# Reviewing an antibody Fv against a GIY-YIG nuclease family protein

The starting design was an Fv that sat across strands and neighbouring loops of its target, a GIY-YIG nuclease family protein from Actinomycetaceae.

Target: MTYSDSTSLGQMNLKYLRFNVSQLKSISALIPERRRGIYILQFFNGEFYVGQAQNVVTRFAQHRHSHTNHHEAWDDIEKLWFMPVPQDLDLTRIENSEIRRFRESGKPLRNRALN

Starting design: VH: DVQLQESGPSLVKPSQTLSLTCSVTGDSVSNGDWSWIRKFPGNRLEYMGYVDMPGYIEYNPSLKSRISITRDTSKNQYYLDLNSVTTEDTATYYCANYYRGYWGQGTLVTVSA VL: DIVLTQSPATLSVTPGNSVSLSCRASQSVDRYFHWYQQKSHESPRLLIKAKHKLMSGIPSRFSGSGSGTDFTLSINSVETEDFGMYFCQQTLEFPYTFGGGTKLEIK

Predicted complex (target, then binder):
């Protein structure tokens, strides 16, 4: 596919970091700075979730806490990624572009009207 | 159905670079995990490395800087380069799709003087 | 690296009988545990994902069980098409590792 959008990840030098779900409890030590960005969750059923956070460590703590009683949703995470995004880039625009990329690839998303 | 097929040399001399191609049909190489796995004589399997849907690449530390995995979405192929091979790199090499759990048919590569 | 130990190395069975294949991990891998099959003259294929999730197109006579470090692949009423190699795999931490395999052969 020819990419015509000037906001492509490669052109902005943006890259994902990958984390195991076992690292969630120590995530603050693993991401000590540059906590603003886009995160991706992949669940064991093959679905994905794309989200944004001003602070991913806080966001993962919120998800983990709110899902301590939602065993089907949060406990079903197989893989997670985080892409730090500098303050001078539009986080919502990048998130929407990533959601479109995943949908156009045919990946099942849990995202509905988020953002 | 997703199909994967390895291609490349069957014989490589020590110290050379082993280069293999995986041709993919039925899915895009930009979708899901695309891996290289090898099977040594004696049925030992080694996961060499992968590229996943977000574009994250991970290489087995045992291969260190000798390994490179790249993609060409226009040809719908992905590639393995393994530098500085020795006879210990003799194996059947598989490309695989982790998301679907399918492997290519495998290609035997012999490293011999 | 996480070591996976499969037993037995070879399992001979008469078609129609049931068998169980064992895999032990050197540390807990929980849901990050999978089973692969490689039949004679075929490519490896994922049978069971996440301990017990049977992949699409895999016969229901296959099932996975176990937890933590000890896992079992069960085949009820083995059919002739089931003979071949079976490998366990962990994906908890990279590098992902495989067991040494169990060869299922006709008795």
């Amino acid at each position: 596919m020819t990419y015509s959008d000037s906001t492509s990840l490669g052109q902005m030098n943006l890259k994902y970091l990958r984390f195991n779900v076992s690292q969630l409890k120590s995530i603050s030590a693993l991401i000590p700075e540059r906590r603003r960005g886009i995160y991706i969750l992949q669940f064991f059923n093959g679905e994905f979730y794309v989200g944004q956070a001003q602070n991913v460590v806080t966001r993962f703590a919120q998800h983990r806490h709110s899902h301590t009683n939602h065993h089907e949703a949060w406990d079903d995470i197989e893989k997670l990624w985080f892409m730090p995004v500098p303050q001078d880039l539009d986080l919502t625009r990048i998130e929407n572009s990533e959601i479109r990329r995943f949908r156009e690839s045919g990946k099942p998303l849990r995202n509905r009207a988020l953002n | 159905d997703v199909q994967l097929q390895e291609s490349g040399p069957s014989l490589v001399k020590p110290s050379q670079t082993l280069s293999l191609t995986c041709s993919v049909t039925g899915d895009s190489v930009s979708n899901g995990d695309w891996s290289w796995i090898r099977k040594f004589p004696g049925n030992r399997l080694e996961y060499m490395g992968y590229v996943d849907m977000p574009g994250y690449i991970e290489y087995n530390p045992s291969l260190k800087s000798r390994i490179s995995i790249t993609r060409d979405t226009s040809k719908n192929q992905y590639y393995l380069d393994l530098n500085s091979v020795t006879t210990e790199d003799t194996a059947t090499y598989y490309c695989a799709n982790y998301y679907r759990g399918y492997w290519g048919q495998g290609t035997l590569v012999t490293v011999s003087a | 690296d996480i070591v996976l130990t499969q037993s037995p190395a070879t399992l001979s069975v008469t078609p129609g009988n049931s068998v169980s294949l064992s895999c032990r991990a050197s540390q807990s891998v929980d849901r990050y545990f999978h089973w692969y099959q490689q039949k004679s003259h075929e490519s490896p294929r994922l049978l069971i994902k996440a301990k017990h999730k049977l992949m699409s197109g895999i016969p229901s006579r296959f099932s996975g069980s176990g937890s933590g470090t000890d896992f079992t692949l069960s085949i009820n009423s083995v059919e002739t098409e089931d003979f071949g190699m079976y490998f366990c795999q962990q994906t908890l931490e990279f590098p992902y590792t495989f067991g040494g395999g169990t060869k299922l052969e006709i008795k």

Heavy-chain CDR-H2 covered target Y16, I40, W81 and F102, while the light chain gathered around target F44. Target R18, D76, E78 and K79 supplied hydrogen bonds and salt bridges.

Nothing here was made or tested; all structures and binding effects were computed. Numbering runs sequentially along each chain, following no antibody scheme. Each mutant was compared with its parent, the best design to that point.

## 1. Heavy-chain G32→D / light-chain Y32→L

With G32→D/Y32→L, binding was expected to fall far below the parent's. Light-chain Y32 had rested against target V21, F44 and E78 and hydrogen-bonded to the I77 backbone; heavy-chain G32 had only grazed target K107. The mutant could not be placed reliably, leaving the cause unresolved.

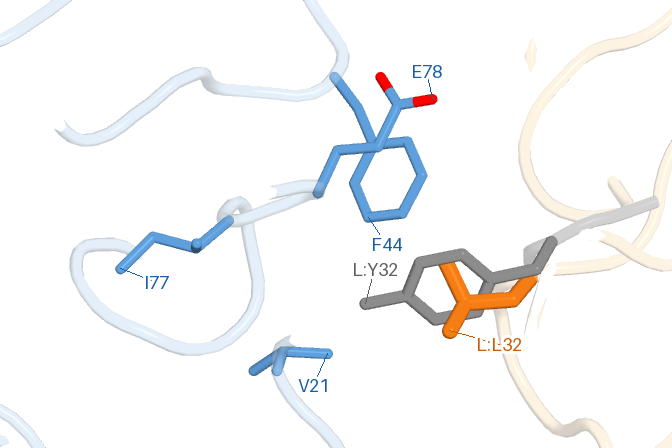
Light-chain Y32→L near target V21, F44, I77 and E78, with the old side chain gray, the new one orange and the target's residues blue. Dashes in these pictures mark polar contacts in a single prediction; the text counts only contacts that most of the models share.

## 2. Light-chain K53→M / E93→D

Taking on K53→M/E93→D likely enhanced engagement, and this mutant became the parent. Both positions had scarcely reached the target. Now M53 lay against target F44, a suitable partner for an uncharged side chain, and D93 hydrogen-bonded to target N20. Heavy-chain E58 also gained a salt bridge to target R18. Neither substitution was tried alone.

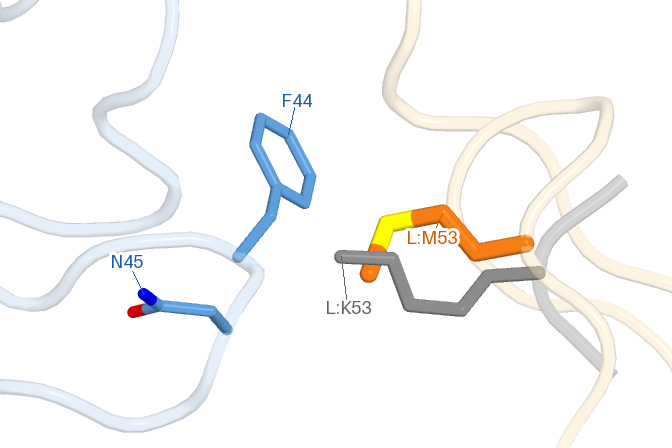
Light-chain K53→M beside target F44 and N45.

## 3. Heavy-chain P54→F / light-chain Y32→H

P54→F/Y32→H was predicted to benefit binding and was carried forward. Heavy-chain F54 kept proline's contacts with target Y16, I40 and W81 and added F102, plausibly filling this hydrophobic patch better. Light-chain H32 stayed against target F44 and E78 and reached V21, but lost the hydrogen bond to the I77 backbone. Other contacts shifted too, so the gain belonged to the pair.

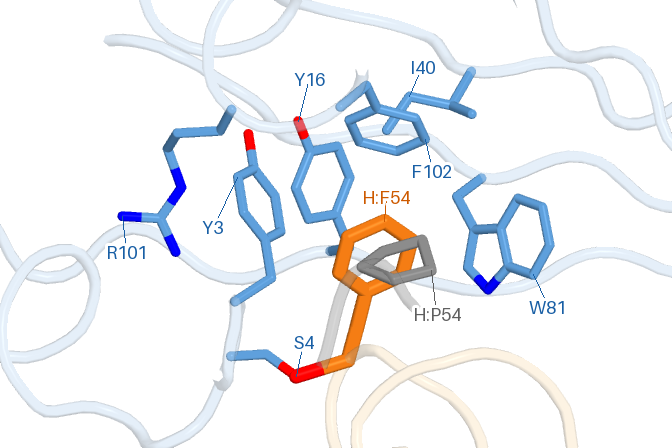
Heavy-chain P54→F among target Y16, I40, W81 and F102.

## 4. Light-chain R31→Y

By the model's reckoning, R31→Y bound more weakly than the parent. Tyrosine kept the contact with target F44 and touched D75, but gave up arginine's salt bridge to D76. Both the lost charge and a bulky ring beside acidic residues may have mattered.

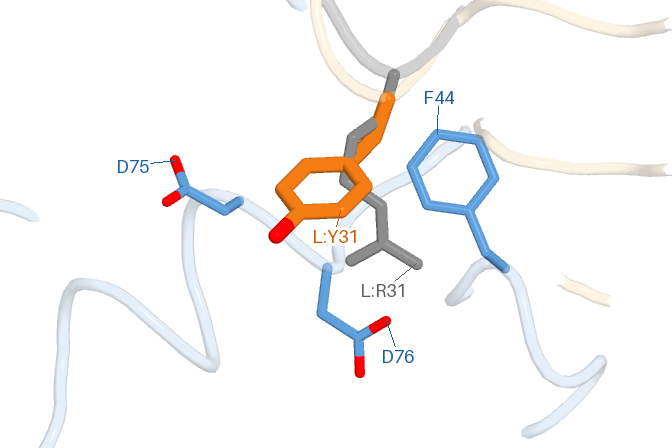
Light-chain R31→Y near target F44, D75 and D76.

## 5. Heavy-chain S30→N / G55→A

Carrying S30→N/G55→A, the binder was about unchanged in predicted binding, and the parent was kept. Neither position held a lasting target contact before or after.

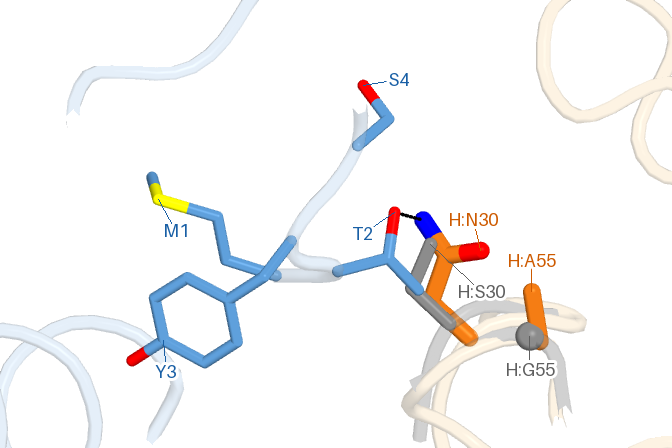
Heavy-chain S30→N/G55→A near target M1, T2, Y3 and S4.

## 6. Heavy-chain F54→Y / light-chain R31→S

With F54→Y/R31→S, binding was expected to drop sharply from the parent's. Heavy-chain Y54 lost touch with target F102, and light-chain S31 kept target F44 but lost the D76 salt bridge. A hydroxyl may have suited the hydrophobic patch poorly, though neither substitution was isolated.

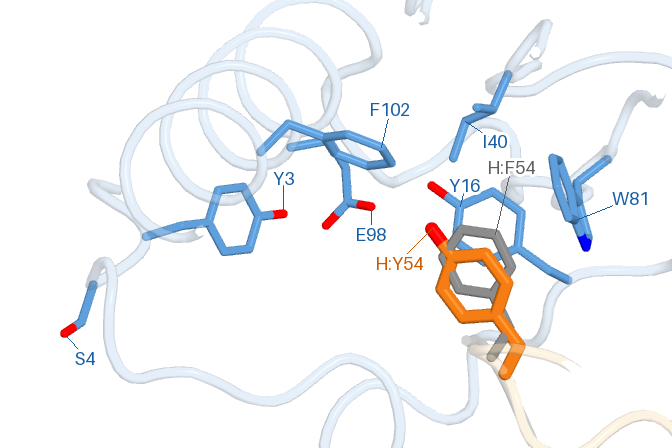
Heavy-chain F54→Y among target Y16, I40, W81 and F102.

## 7. Light-chain Y96→R

Y96→R likely impaired engagement. Tyrosine had hydrogen-bonded to target R18, whereas arginine put a positive charge beside target R18 and K79, suggesting repulsion. Heavy-chain D33, Y50 and D52 also lost contacts with that arginine on the target, which new hydrogen bonds from heavy-chain Y99 apparently did not offset.

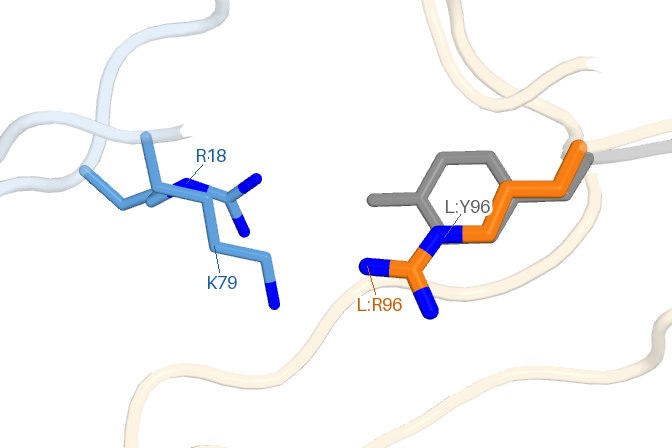
Light-chain Y96→R beside target R18 and K79.

## 8. Light-chain A50→I / L92→S

A50→I/L92→S was predicted to be severely detrimental. A50 had sat against target F44, and L92 against target S22. Isoleucine may have crowded F44, but with no dependable model of the complex, neither substitution could be singled out.

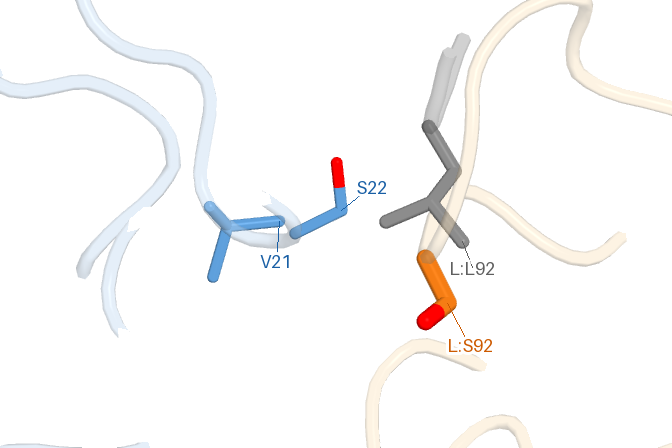
Light-chain L92→S near target V21 and S22.

## 9. Heavy-chain M53→Q / light-chain H32→I

The model rated M53→Q/H32→I a much weaker binder than the parent. Heavy-chain M53 had nestled among target F48, W81, F102 and K107, and light-chain H32 against target V21, F44 and E78. Putting an amide among aromatics or removing the histidine ring could each have been costly, but the mutant's placement was too uncertain to tell.

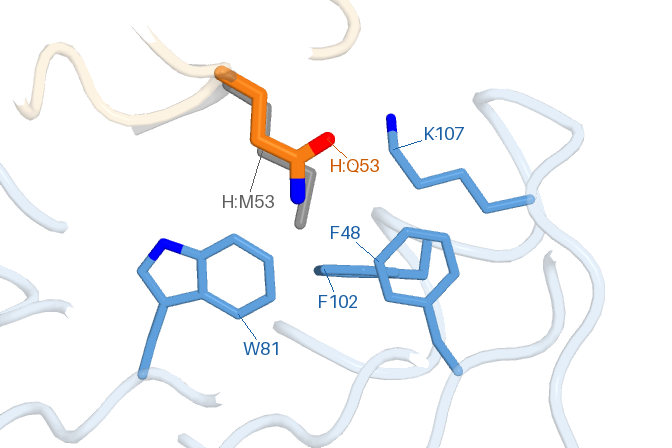
Heavy-chain M53→Q near target F48, W81, F102 and K107.

## 10. Heavy-chain Y56→N

Carrying Y56→N, the binder improved in predicted binding and became the parent. Asparagine kept tyrosine's contact with target R18 and added a hydrogen bond to the Y16 backbone, which its short amide seemed well placed to reach. Light-chain L92 also gained a backbone hydrogen bond to target S22.

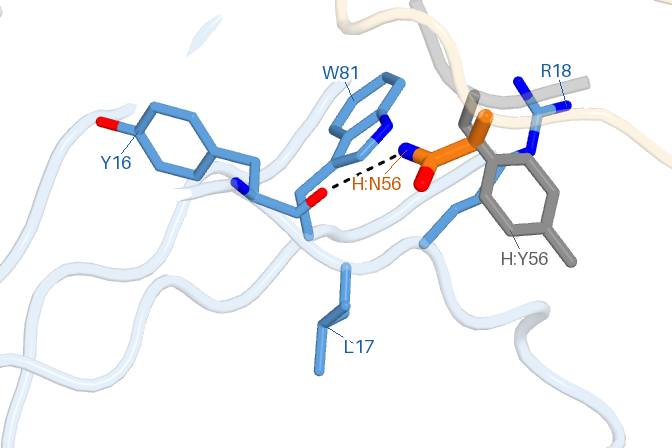
Heavy-chain Y56→N near target Y16, L17, R18 and W81.

## 11. Heavy-chain W34→Y / light-chain L92→Y

With W34→Y/L92→Y, binding was expected to stay level, so the parent remained. Heavy-chain position 34 had no regular target contact either way. Light-chain Y92 met target S22 as leucine had, including the backbone hydrogen bond, which needs no particular side chain.

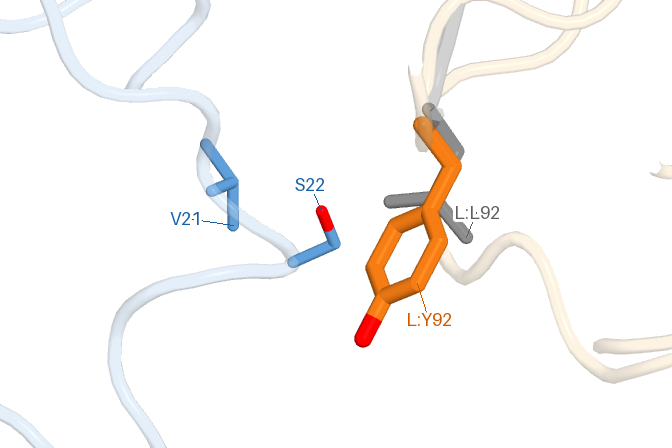
Light-chain L92→Y beside target V21 and S22.

## 12. Light-chain D30→R

D30→R likely preserved engagement and was not adopted. Aspartate had made no persistent contact, while arginine formed a salt bridge to target D75. If that pairing was exposed to water, it may have been worth little.

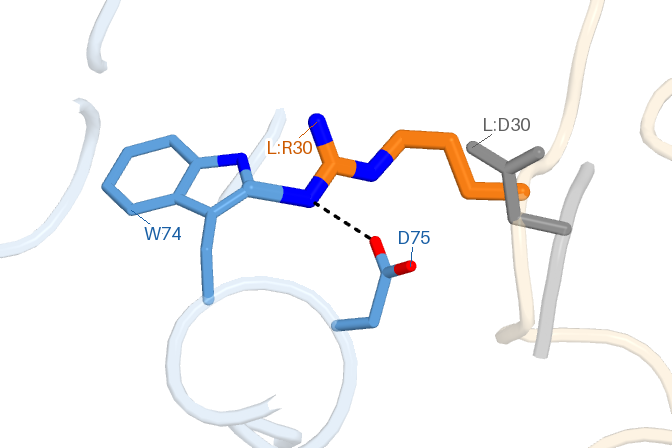
Light-chain D30→R near target W74 and D75.

## 13. Light-chain F33→L

F33→L was predicted to be neutral, and the parent stood. Neither side chain consistently touched the target. Heavy-chain Y98 lost contact with target K79, and light-chain K49 its hydrogen bond to the target F44 backbone, at no evident cost.

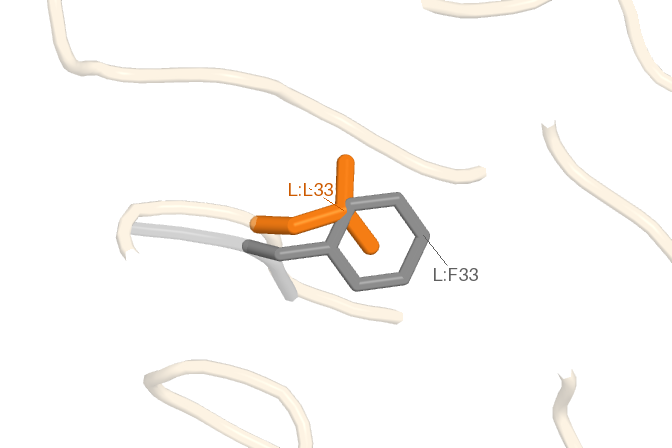
Light-chain F33→L, with no target residue close enough to draw.

## 14. Heavy-chain Y99→I / light-chain D93→N

By the model's reckoning, Y99→I/D93→N bound about as well as the parent, which was retained. Heavy-chain I99 kept target Q42 and traded G46, including a backbone hydrogen bond, for K79. Light-chain N93 hydrogen-bonded to target S22 as aspartate had, suggesting that charge was dispensable there.

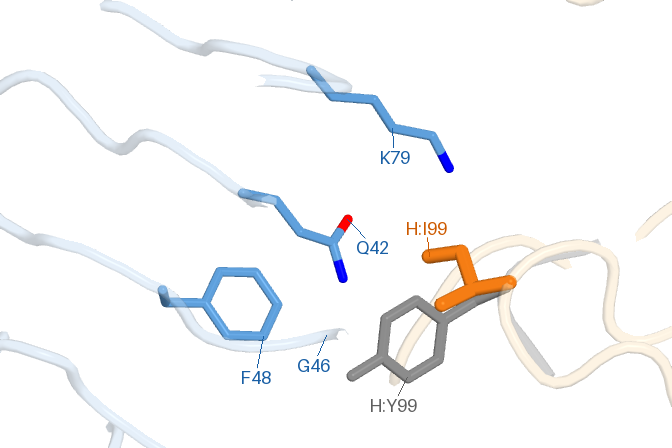
Heavy-chain Y99→I near target Q42, G46, F48 and K79.

## 15. Light-chain L92→Y

Carrying L92→Y alone, the binder was essentially unchanged in predicted binding. Tyrosine kept the contacts with target S22 and extended to V21. The larger side chain evidently fitted without adding much, and leucine stayed.

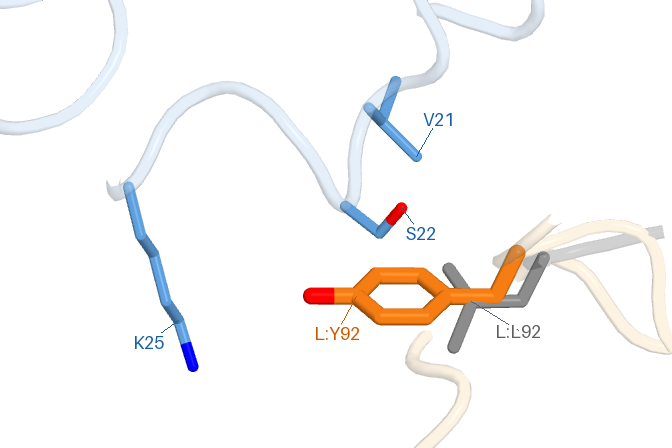
Light-chain L92→Y near target V21, S22 and K25.

## 16. Light-chain R31→S / H32→Y

With R31→S/H32→Y, binding was expected to match the parent's, and the pair was set aside. S31 lost the salt bridge to target D76, while Y32 traded target E78 for I77 and regained the backbone hydrogen bond. These effects may have cancelled, or the bridge may have been minor. Either way, suspicion in mutant 6 shifted toward heavy-chain F54→Y, although the backgrounds differed.

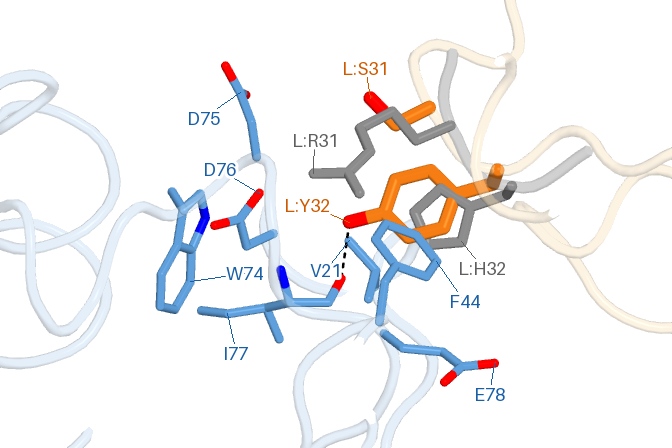
Light-chain R31→S/H32→Y near target V21, F44, D76, I77 and E78.

## 17. Heavy-chain Y99→T / light-chain R31→V

Y99→T/R31→V likely left engagement intact, and the parent was kept. Heavy-chain T99 exchanged target Q42 and G46 for a hydrogen bond to K79. Light-chain V31 held target F44 without the D76 salt bridge, so losing that bridge probably did not fully explain mutant 4.

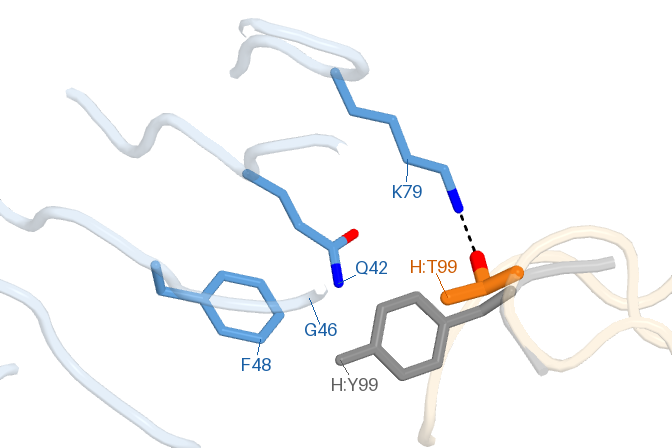
Heavy-chain Y99→T near target Q42, G46, F48 and K79.

## 18. Heavy-chain N31→A

N31→A was neutral for predicted binding and was not retained. Asparagine had hydrogen-bonded to target K107, which alanine only brushed. That bond to a flexible loop lysine apparently contributed little.

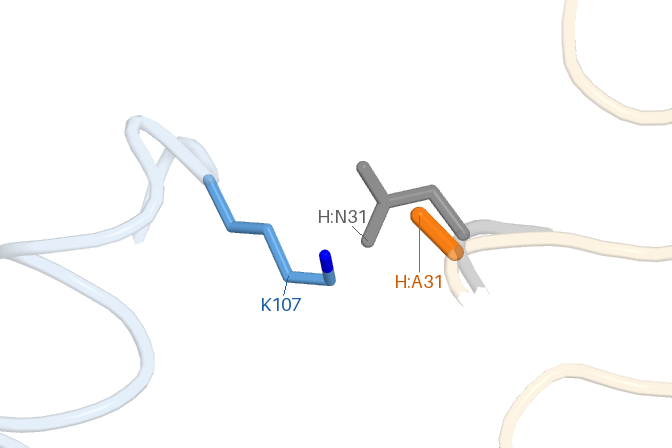
Heavy-chain N31→A beside target K107.

## The final design and what the target wants

The best design was mutant 10, carrying heavy-chain P54→F/Y56→N and light-chain Y32→H/K53→M/E93→D. It was predicted to bind far better than the start, with a confidently modelled interface.

Final design: VH: DVQLQESGPSLVKPSQTLSLTCSVTGDSVSNGDWSWIRKFPGNRLEYMGYVDMFGNIEYNPSLKSRISITRDTSKNQYYLDLNSVTTEDTATYYCANYYRGYWGQGTLVTVSA VL: DIVLTQSPATLSVTPGNSVSLSCRASQSVDRHFHWYQQKSHESPRLLIKAKHMLMSGIPSRFSGSGSGTDFTLSINSVETEDFGMYFCQQTLDFPYTFGGGTKLEIK

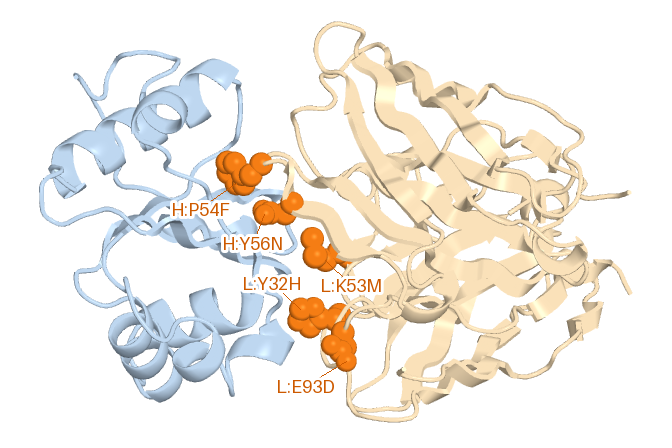
The final complex, with the target pale blue, the binder pale orange and side chains that differ from the start as orange spheres.

The predictions favored hydrophobic heavy-chain M53 and F54 over the patch formed by target Y16, I40, F48, W81 and F102, with a short amide at heavy-chain 56 reaching the target Y16 backbone. Around target F44, they favored light-chain A50, M53 and a histidine or tyrosine ring at 32. Much of this evidence came from paired substitutions.

Target R18 and K79 were met by acidic and hydrogen-bonding groups: heavy-chain D33, Y50 and D52, and light-chain Y96. Heavy-chain 31 and 99 and light-chain 30, 92 and 93 tolerated some variation.

The clearest things to avoid, on these predictions, were arginine at light-chain 96, beside the target's positive charges, and tyrosine at light-chain 31. More polar residues at heavy-chain 53 or 54, aliphatic ones at light-chain 32, and the pairing of light-chain A50→I/L92→S also warranted caution, though each appeared only in double mutants.